# Shaping a nanobody interface on an Actinomyces LysM protein

The target was a LysM peptidoglycan-binding domain-containing protein from Actinomyces: MEPGDSGTGSPADRAPDGSATGRHVVVRGESLWSITAGLLPQDAGNAGIARAWPVLYRANAQTIGPDPSLITPGTVLTIPADLPGLEPAAGAQPG

The starting binder was a 113-residue nanobody: QVQLQESGGGLVQAGGSLRLSCAASGNISSINPMGWYRQAPGKEREFVAAIFSSGRTYYADSVKGRFTISRDNAKNTVYLQMNSLKPEDTAVYYCASLMYDYWGQGTQVTVSS

Structure prediction before any mutation:
Amino acid sequence: MEPGDSGTGSPADRAPDGSATGRHVVVRGESLWSITAGLLPQDAGNAGIARAWPVLYRANAQTIGPDPSLITPGTVLTIPADLPGLEPAAGAQPG
Amino acid sequence: QVQLQESGGGLVQAGGSLRLSCAASGNISSINPMGWYRQAPGKEREFVAAIFSSGRTYYADSVKGRFTISRDNAKNTVYLQMNSLKPEDTAVYYCASLMYDYWGQGTQVTVSS
């Protein structure tokens, strides 16, 4: 288990089914980029998003398909526990 | 197989400009999104910019306002226009596919004071 740390405040108030449950339900207007941003501390910046984004995509590639720009509202994404920047070195709950 | 080929690097004086190109060939689906990264001696590789095929762009704070990433989908080519260059921008610049972790060989940019 690799430690990921970026000021890991739980995003419980941004997505009720987010990192605490290991899932995110896509809402209208979201992109995979903005969903990734919401899972990270706000100071992670675009550099942090770019690091995490491919891991989130690969965990959901079968659901999303080959074009990462095409995600539909209501789609359920799995949040991998090892998403870079998602959580401190210990204490993450899988579900 | 995807091949990424960077060009346009070189030596430039501070305050100057360069335009980098990244031509992609092979499996075209792997070129969305594309990005630029850079690595200076003794430092970790860092994100510079990304562009999606839709035209959406994202920049690292250190380059925002000075660098512009763009894409010519007809040519499968991504560009990085670098203006107001600083010695701190000296690095090997890599073109990459963010989705599949494909990387070019890199092009050297050296900014002299």
């Amino acid at each position: 288990m690799e430690p990921g740390d970026s000021g890991t405040g739980s995003p419980a108030d941004r997505a009720p089914d987010g990192s605490a449950t290991g899932r995110h339900v896509v809402v209208r207007g979201e992109s995979l980029w903005s969903i990734t941003a919401g899972l990270l501390p706000q100071d992670a910046g675009n550099a942090g998003i770019a690091r995490a984004w491919p891991v989130l995509y690969r965990a959901n590639a079968q659901t999303i398909g080959p074009d990462p720009s095409l995600i539909t509202p209501g789609t359920v994404l799995t949040i991998p526990a090892d998403l870079p920047g998602l959580e401190p070195a210990a204490g993450a709950q899988p579900g | 197989q995807v091949q990424l080929q960077e060009s346009g690097g070189g030596l430039v004086q501070a305050g100057g400009s360069l335009r980098l190109s990244c031509a992609a060939s092979g499996n075209i689906s792997s070129i969305n999104p594309m990005g630029w990264y850079r690595q200076a001696p003794g430092k970790e590789r860092e994100f510079v910019a990304a562009i999606f095929s839709s035209g959406r762009t994202y920049y690292a704070d250190s380059v925002k306002g000075r660098f512009t990433i763009s894409r010519d989908n007809a040519k499968n080519t991504v560009y990085l226009q670098m203006n107001s260059l600083k010695p701190e921008d000296t690095a090997v610049y890599y073109c990459a596919s963010l989705m599949y972790d494909y990387w070019g060989q890199g092009t050297q940019v050296t900014v002299s004071s």

All structures and binding effects described here came from computation rather than measurement. Numbering runs sequentially along each chain and follows no antibody scheme.

The site combined helical target residues, including W33, N46, A47, A50, W53 and Y57, with a loop carrying D67, P68 and S69. The nanobody's framework F47 lay against target N46, A47 and A50. In CDR1, N32 hydrogen-bonded to target D67 and P33 rested on target W53. CDR2 set F52 against both target tryptophans, with Y58 and Y59 near target N46, while CDR3 brought L98 and M99 to target W53.

## The surface around target W53

The first variant, M to E at position 99, had a far lower predicted binding strength than the starting design. Binder M99 had packed against target W53, Y57 and P68, whereas the glutamate variant could not be placed reliably. Burying a charge among these rings was probably too costly.

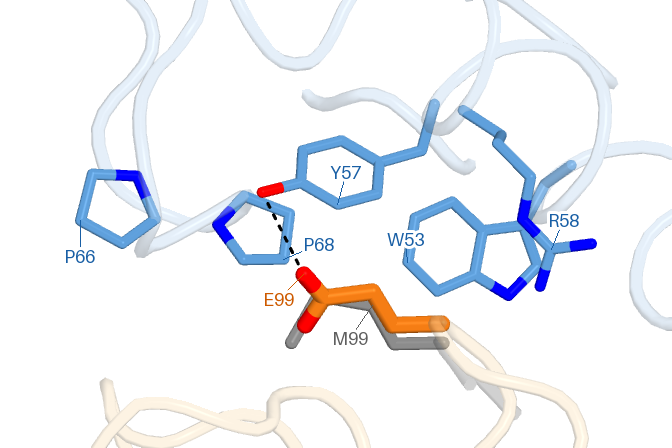
M to E at position 99 beside target W53, Y57 and P68, with the old side chain gray, the new one orange and target residues blue. Throughout, dashed lines are the polar contacts of just the one model drawn; the description keeps to bonds found in a majority of the models.

The variant pairing N to D at position 32 with R to I at position 56 was expected to lose much of the starting affinity. Binder N32 had bonded to target D67, and R56 had grazed target S31. No dependable pose emerged, and the effects of the two swaps could not be separated.

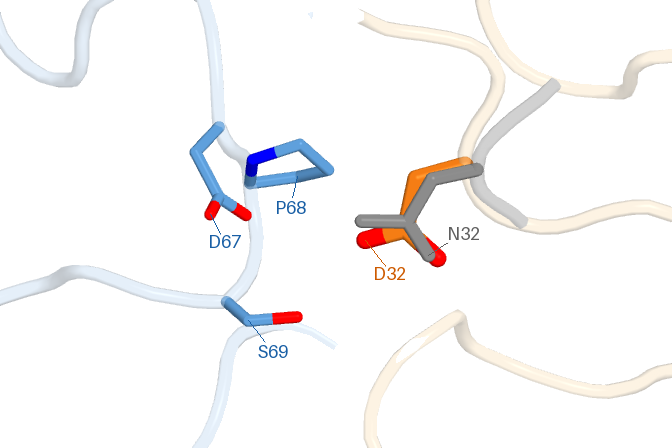
N to D at position 32, laid onto the earlier design's pose, near target D67, P68 and S69.

Swapping P to L at position 33 and Y to L at position 59 severely compromised modelled affinity. Binder P33 had rested on target W53, while Y59 had made a backbone hydrogen bond to target N46. The new arrangement was uncertain. Replacing the compact, rigid proline may have disturbed CDR1, although this pair could not establish that.

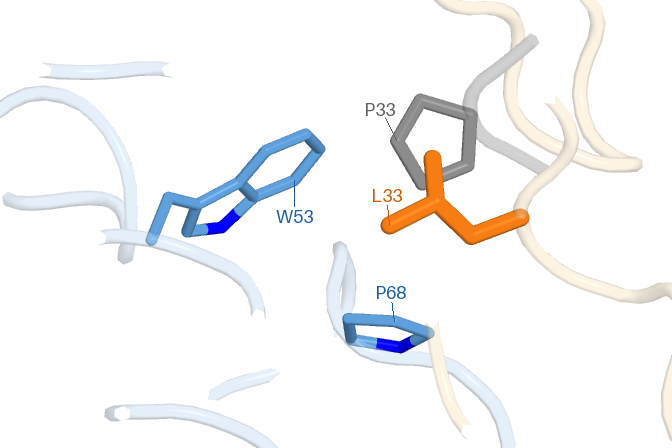
P to L at position 33 beside target W53 and P68.

Computed against the starting design, N to D at position 32 with M to E at position 99 was strongly negative for binding. The original residues had reached target D67 and the W53 patch, respectively, but the variant had no convincing placement. The glutamate, already damaging alone, may have been sufficient cause.

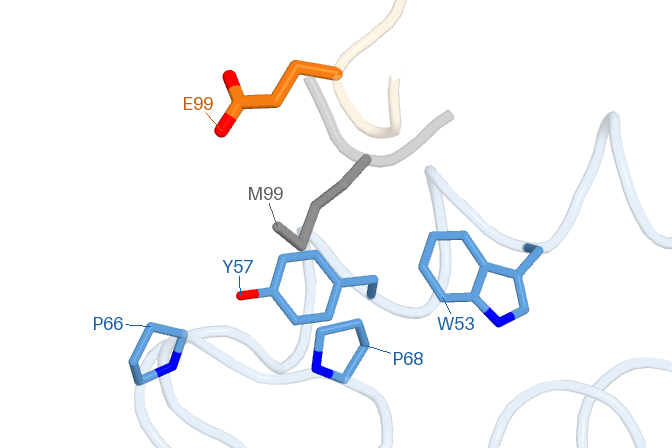
M to E at position 99, superimposed on the earlier design's pose, with target W53, Y57 and P68.

Between the starting design and a variant with S to N at position 54 and M to L at position 99, the better predicted binder was the variant. Binder N54 reached target S69, where serine had made no lasting contact. Binder L99 kept target W53 and Y57, traded P68 for P54 and added a backbone hydrogen bond to R58. Binder N32 also settled against target P68. Either swap could have improved the fit, and both were carried forward.

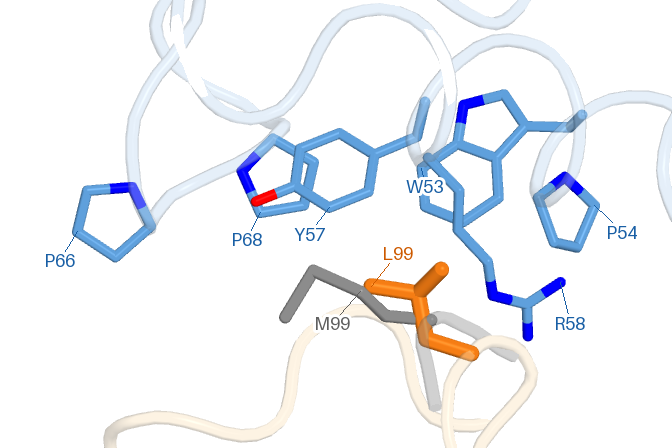
M to L at position 99 among target W53, P54, Y57 and R58.

With L to M at position 98, modelled binding strength seemed level with the best design so far. Binder L98 by then only brushed target W33, A50 and P54, whereas methionine packed against A50. That contact apparently added little, and leucine stayed.

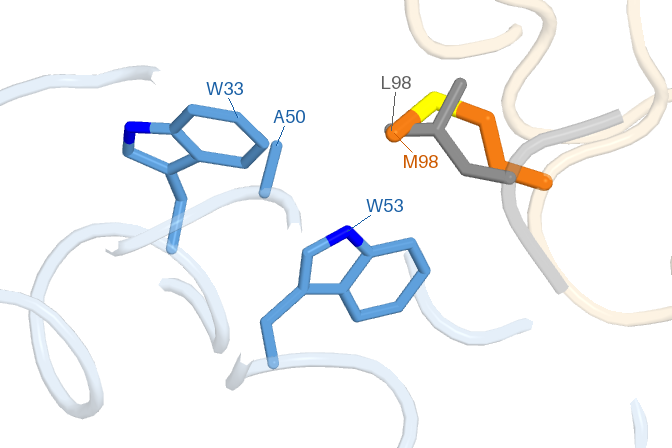
L to M at position 98 near target W33, A50 and W53.

## The target's D67 loop and N46

The variant with N to D at position 32 and R to E at position 56 was expected to keep about the same affinity, and was not adopted. In the best design so far, binder N32 hydrogen-bonded to target D67 and S69 and touched P68, while binder R56 bonded to target S31. Neither acidic replacement held a steady contact. These bonds may have offered little net benefit, as often happens where water competes for polar groups.

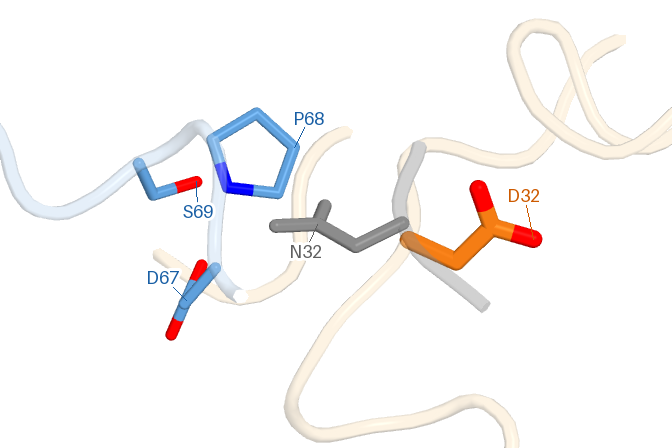
N to D at position 32 beside target D67, P68 and S69.

Swapping Y to I at position 59 spared predicted affinity without improving it, so tyrosine remained. The backbone hydrogen bond to target N46 survived, consistent with a contact that did not need the aromatic ring.

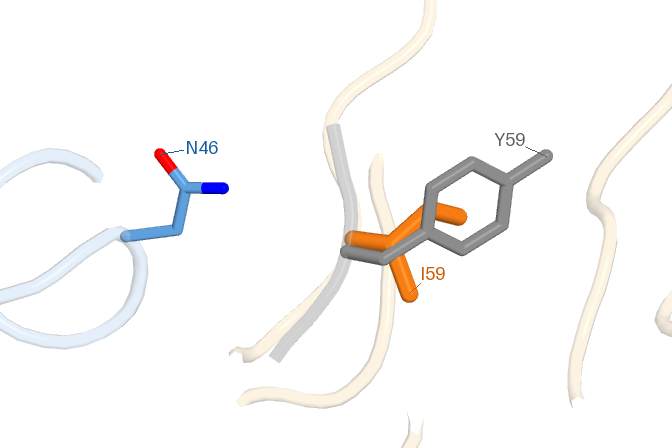
Y to I at position 59 next to target N46.

The computed effect of N to L at position 32 with F to N at position 52 was strongly negative for binding. One swap removed the binder amide that bonded to target D67 and S69, and the other removed the ring lying against target W33 and W53. No reliable complex resulted. Asparagine was plausibly a poor partner for the tryptophans, but neither swap was isolated.

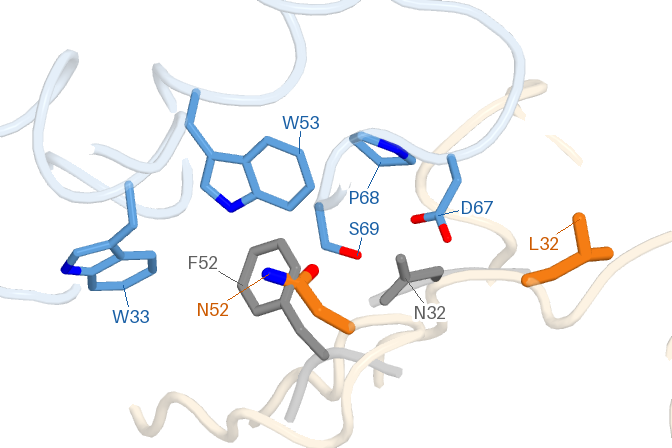
F to N at position 52 and N to L at position 32, with target W33, W53, D67 and S69.

Of the best design so far and the variant with N to R at position 32, the former was the better predicted binder. Arginine gave up the hydrogen bonds to target D67 and S69 and merely skimmed P66 and D67. Despite its opposite charge, it formed no salt bridge with target D67, perhaps because the long side chain fitted poorly.

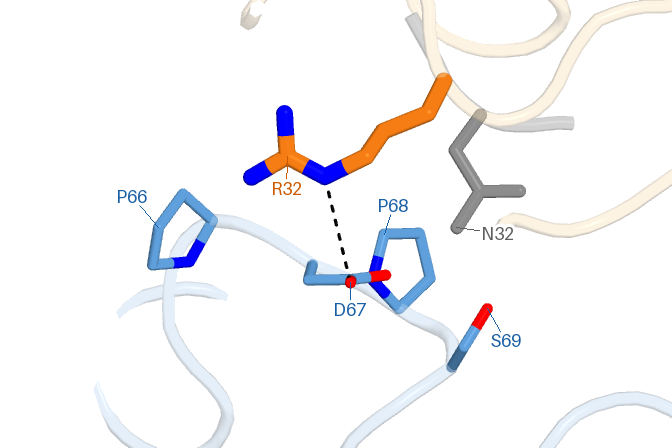
N to R at position 32 near target P66, D67, P68 and S69.

With S to L at position 29 and N to D at position 32, predicted binding strength was higher than for the best design so far, and both swaps were kept. Position 29 had no steady target contact before or after, and D32 lost the asparagine's loop contacts. Elsewhere, however, binder I31 gained packing against target P66, and binder P33 and L99 against target P68. The benefit therefore seemed indirect, possibly a resettling against these prolines, and could not be assigned to either swap.

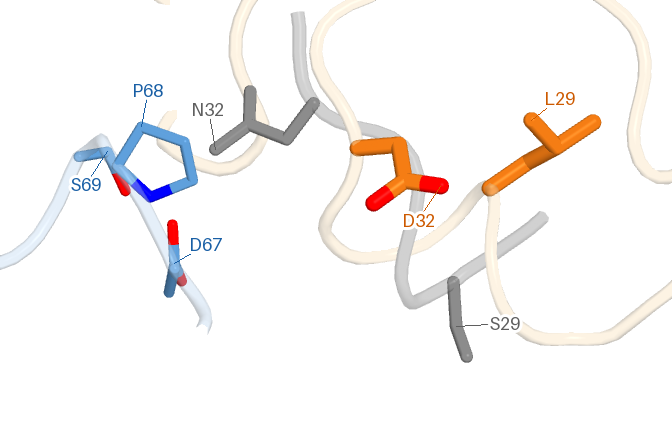
N to D at position 32 and S to L at position 29, with target D67, P68 and S69.

## The target's tryptophans and helical face

A variant with F to V at position 52 and Y to T at position 58 was predicted to lose affinity heavily. Binder F52 had covered target W33 and W53, and binder Y58 had also leaned on W33. The variant found no trustworthy pose, probably because the short, branched side chains could not replace two broad rings.

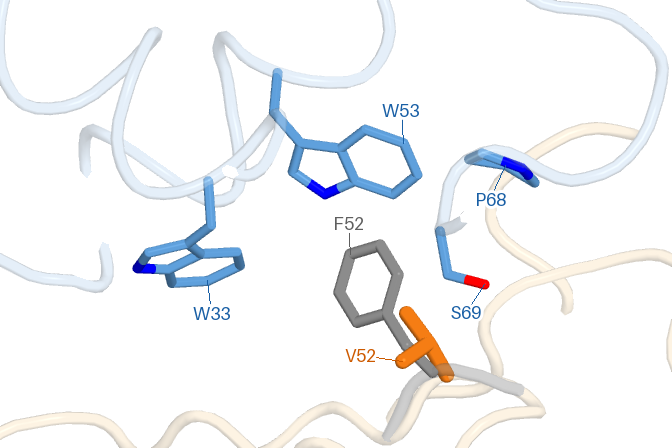
F to V at position 52, overlaid on the earlier design's pose, beside target W33 and W53.

Swapping F to D at position 52 and N to L at position 54 sharply compromised computed affinity. The old residues had packed against the target tryptophans and S69, respectively, while the new complex was poorly defined. A carboxylate facing the tryptophans was a likely liability, although the leucine may have contributed.

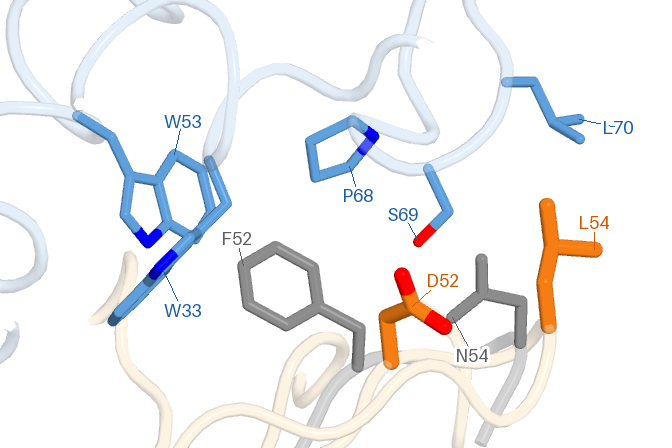
F to D at position 52 and N to L at position 54, with target W33, W53 and S69.

Computed against the best design so far, Y to L at position 59 was flat for binding and was not retained. The backbone bond to target N46 again persisted. This pointed toward binder position 33 as the source of the earlier paired loss, though the surrounding sequence had since changed.

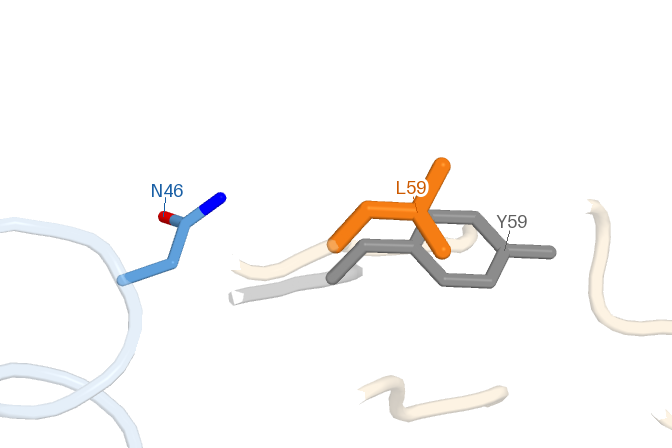
Y to L at position 59 next to target N46.

When L to M at position 98 was compared with the best design so far, the better predicted binder was the variant, which was carried forward. Leucine had packed only against target W53, while methionine reached both A50 and W53. The same swap had been neutral earlier, suggesting that the intervening CDR1 changes let this flexible side chain span both residues.

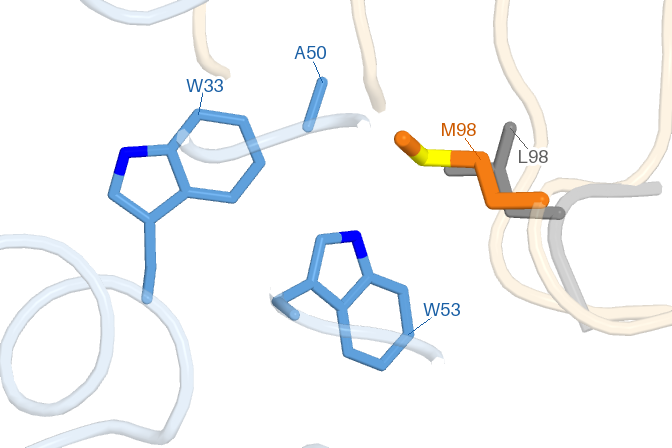
L to M at position 98 beside target W33, A50 and W53.

For F to L at position 52, modelled binding strength was far lower than for the best design so far. Leucine only grazed target W33 and W53. Binder F47 also lost its packing against target W33, and binder L99 its backbone bond to target R58, although binder Y58 gained contact with target N46. Hydrophobicity alone thus seemed insufficient, and the phenyl ring probably helped seat the wider interface.

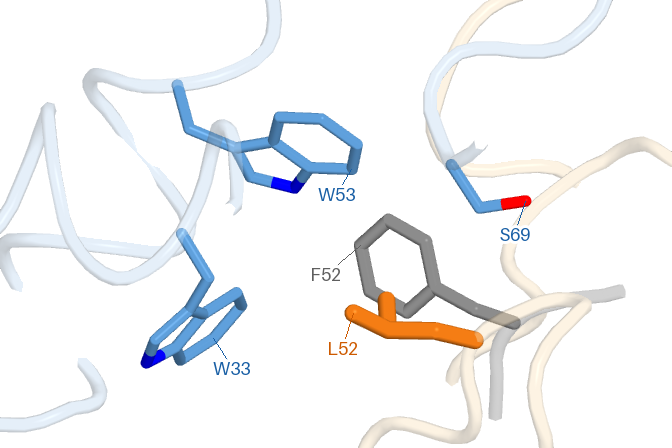
F to L at position 52 with target W33, W53 and S69.

## The interface as a whole

The best design overall carried S to L at position 29, N to D at 32, S to N at 54, L to M at 98 and M to L at 99. It was predicted to bind far better than the start, with a confidently modelled interface.

Its sequence was: QVQLQESGGGLVQAGGSLRLSCAASGNILSIDPMGWYRQAPGKEREFVAAIFSNGRTYYADSVKGRFTISRDNAKNTVYLQMNSLKPEDTAVYYCASMLYDYWGQGTQVTVSS

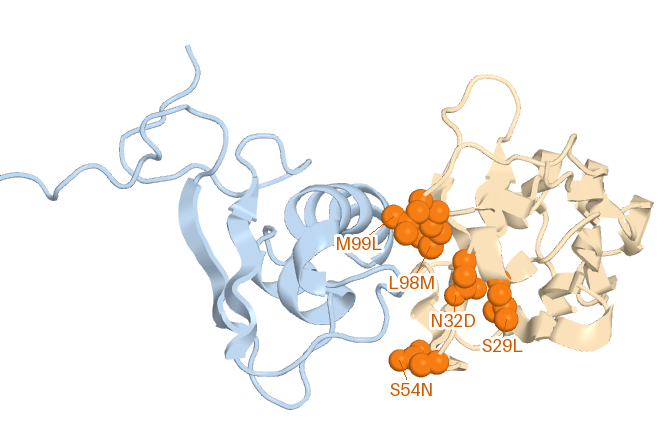
The final complex, with the target pale blue, the binder pale orange and side chains that differ from the start as orange spheres.

The predictions favored a binder that covered target W33 and W53 with well-fitted nonpolar groups: an aromatic ring at position 52, leucine at 99 and, in the final context, methionine at 98. Binder P33, F47 and Y58 completed this packing, although none was changed alone. At the target loop, binder S53 hydrogen-bonded to D67 and S69, and binder N54 lay against target S69. Binder position 59 tolerated other hydrophobic side chains, and position 32 needed no direct contact in the final design. The predictions argued against glutamate at 99, arginine at 32 and replacing the ring at 52, even with leucine.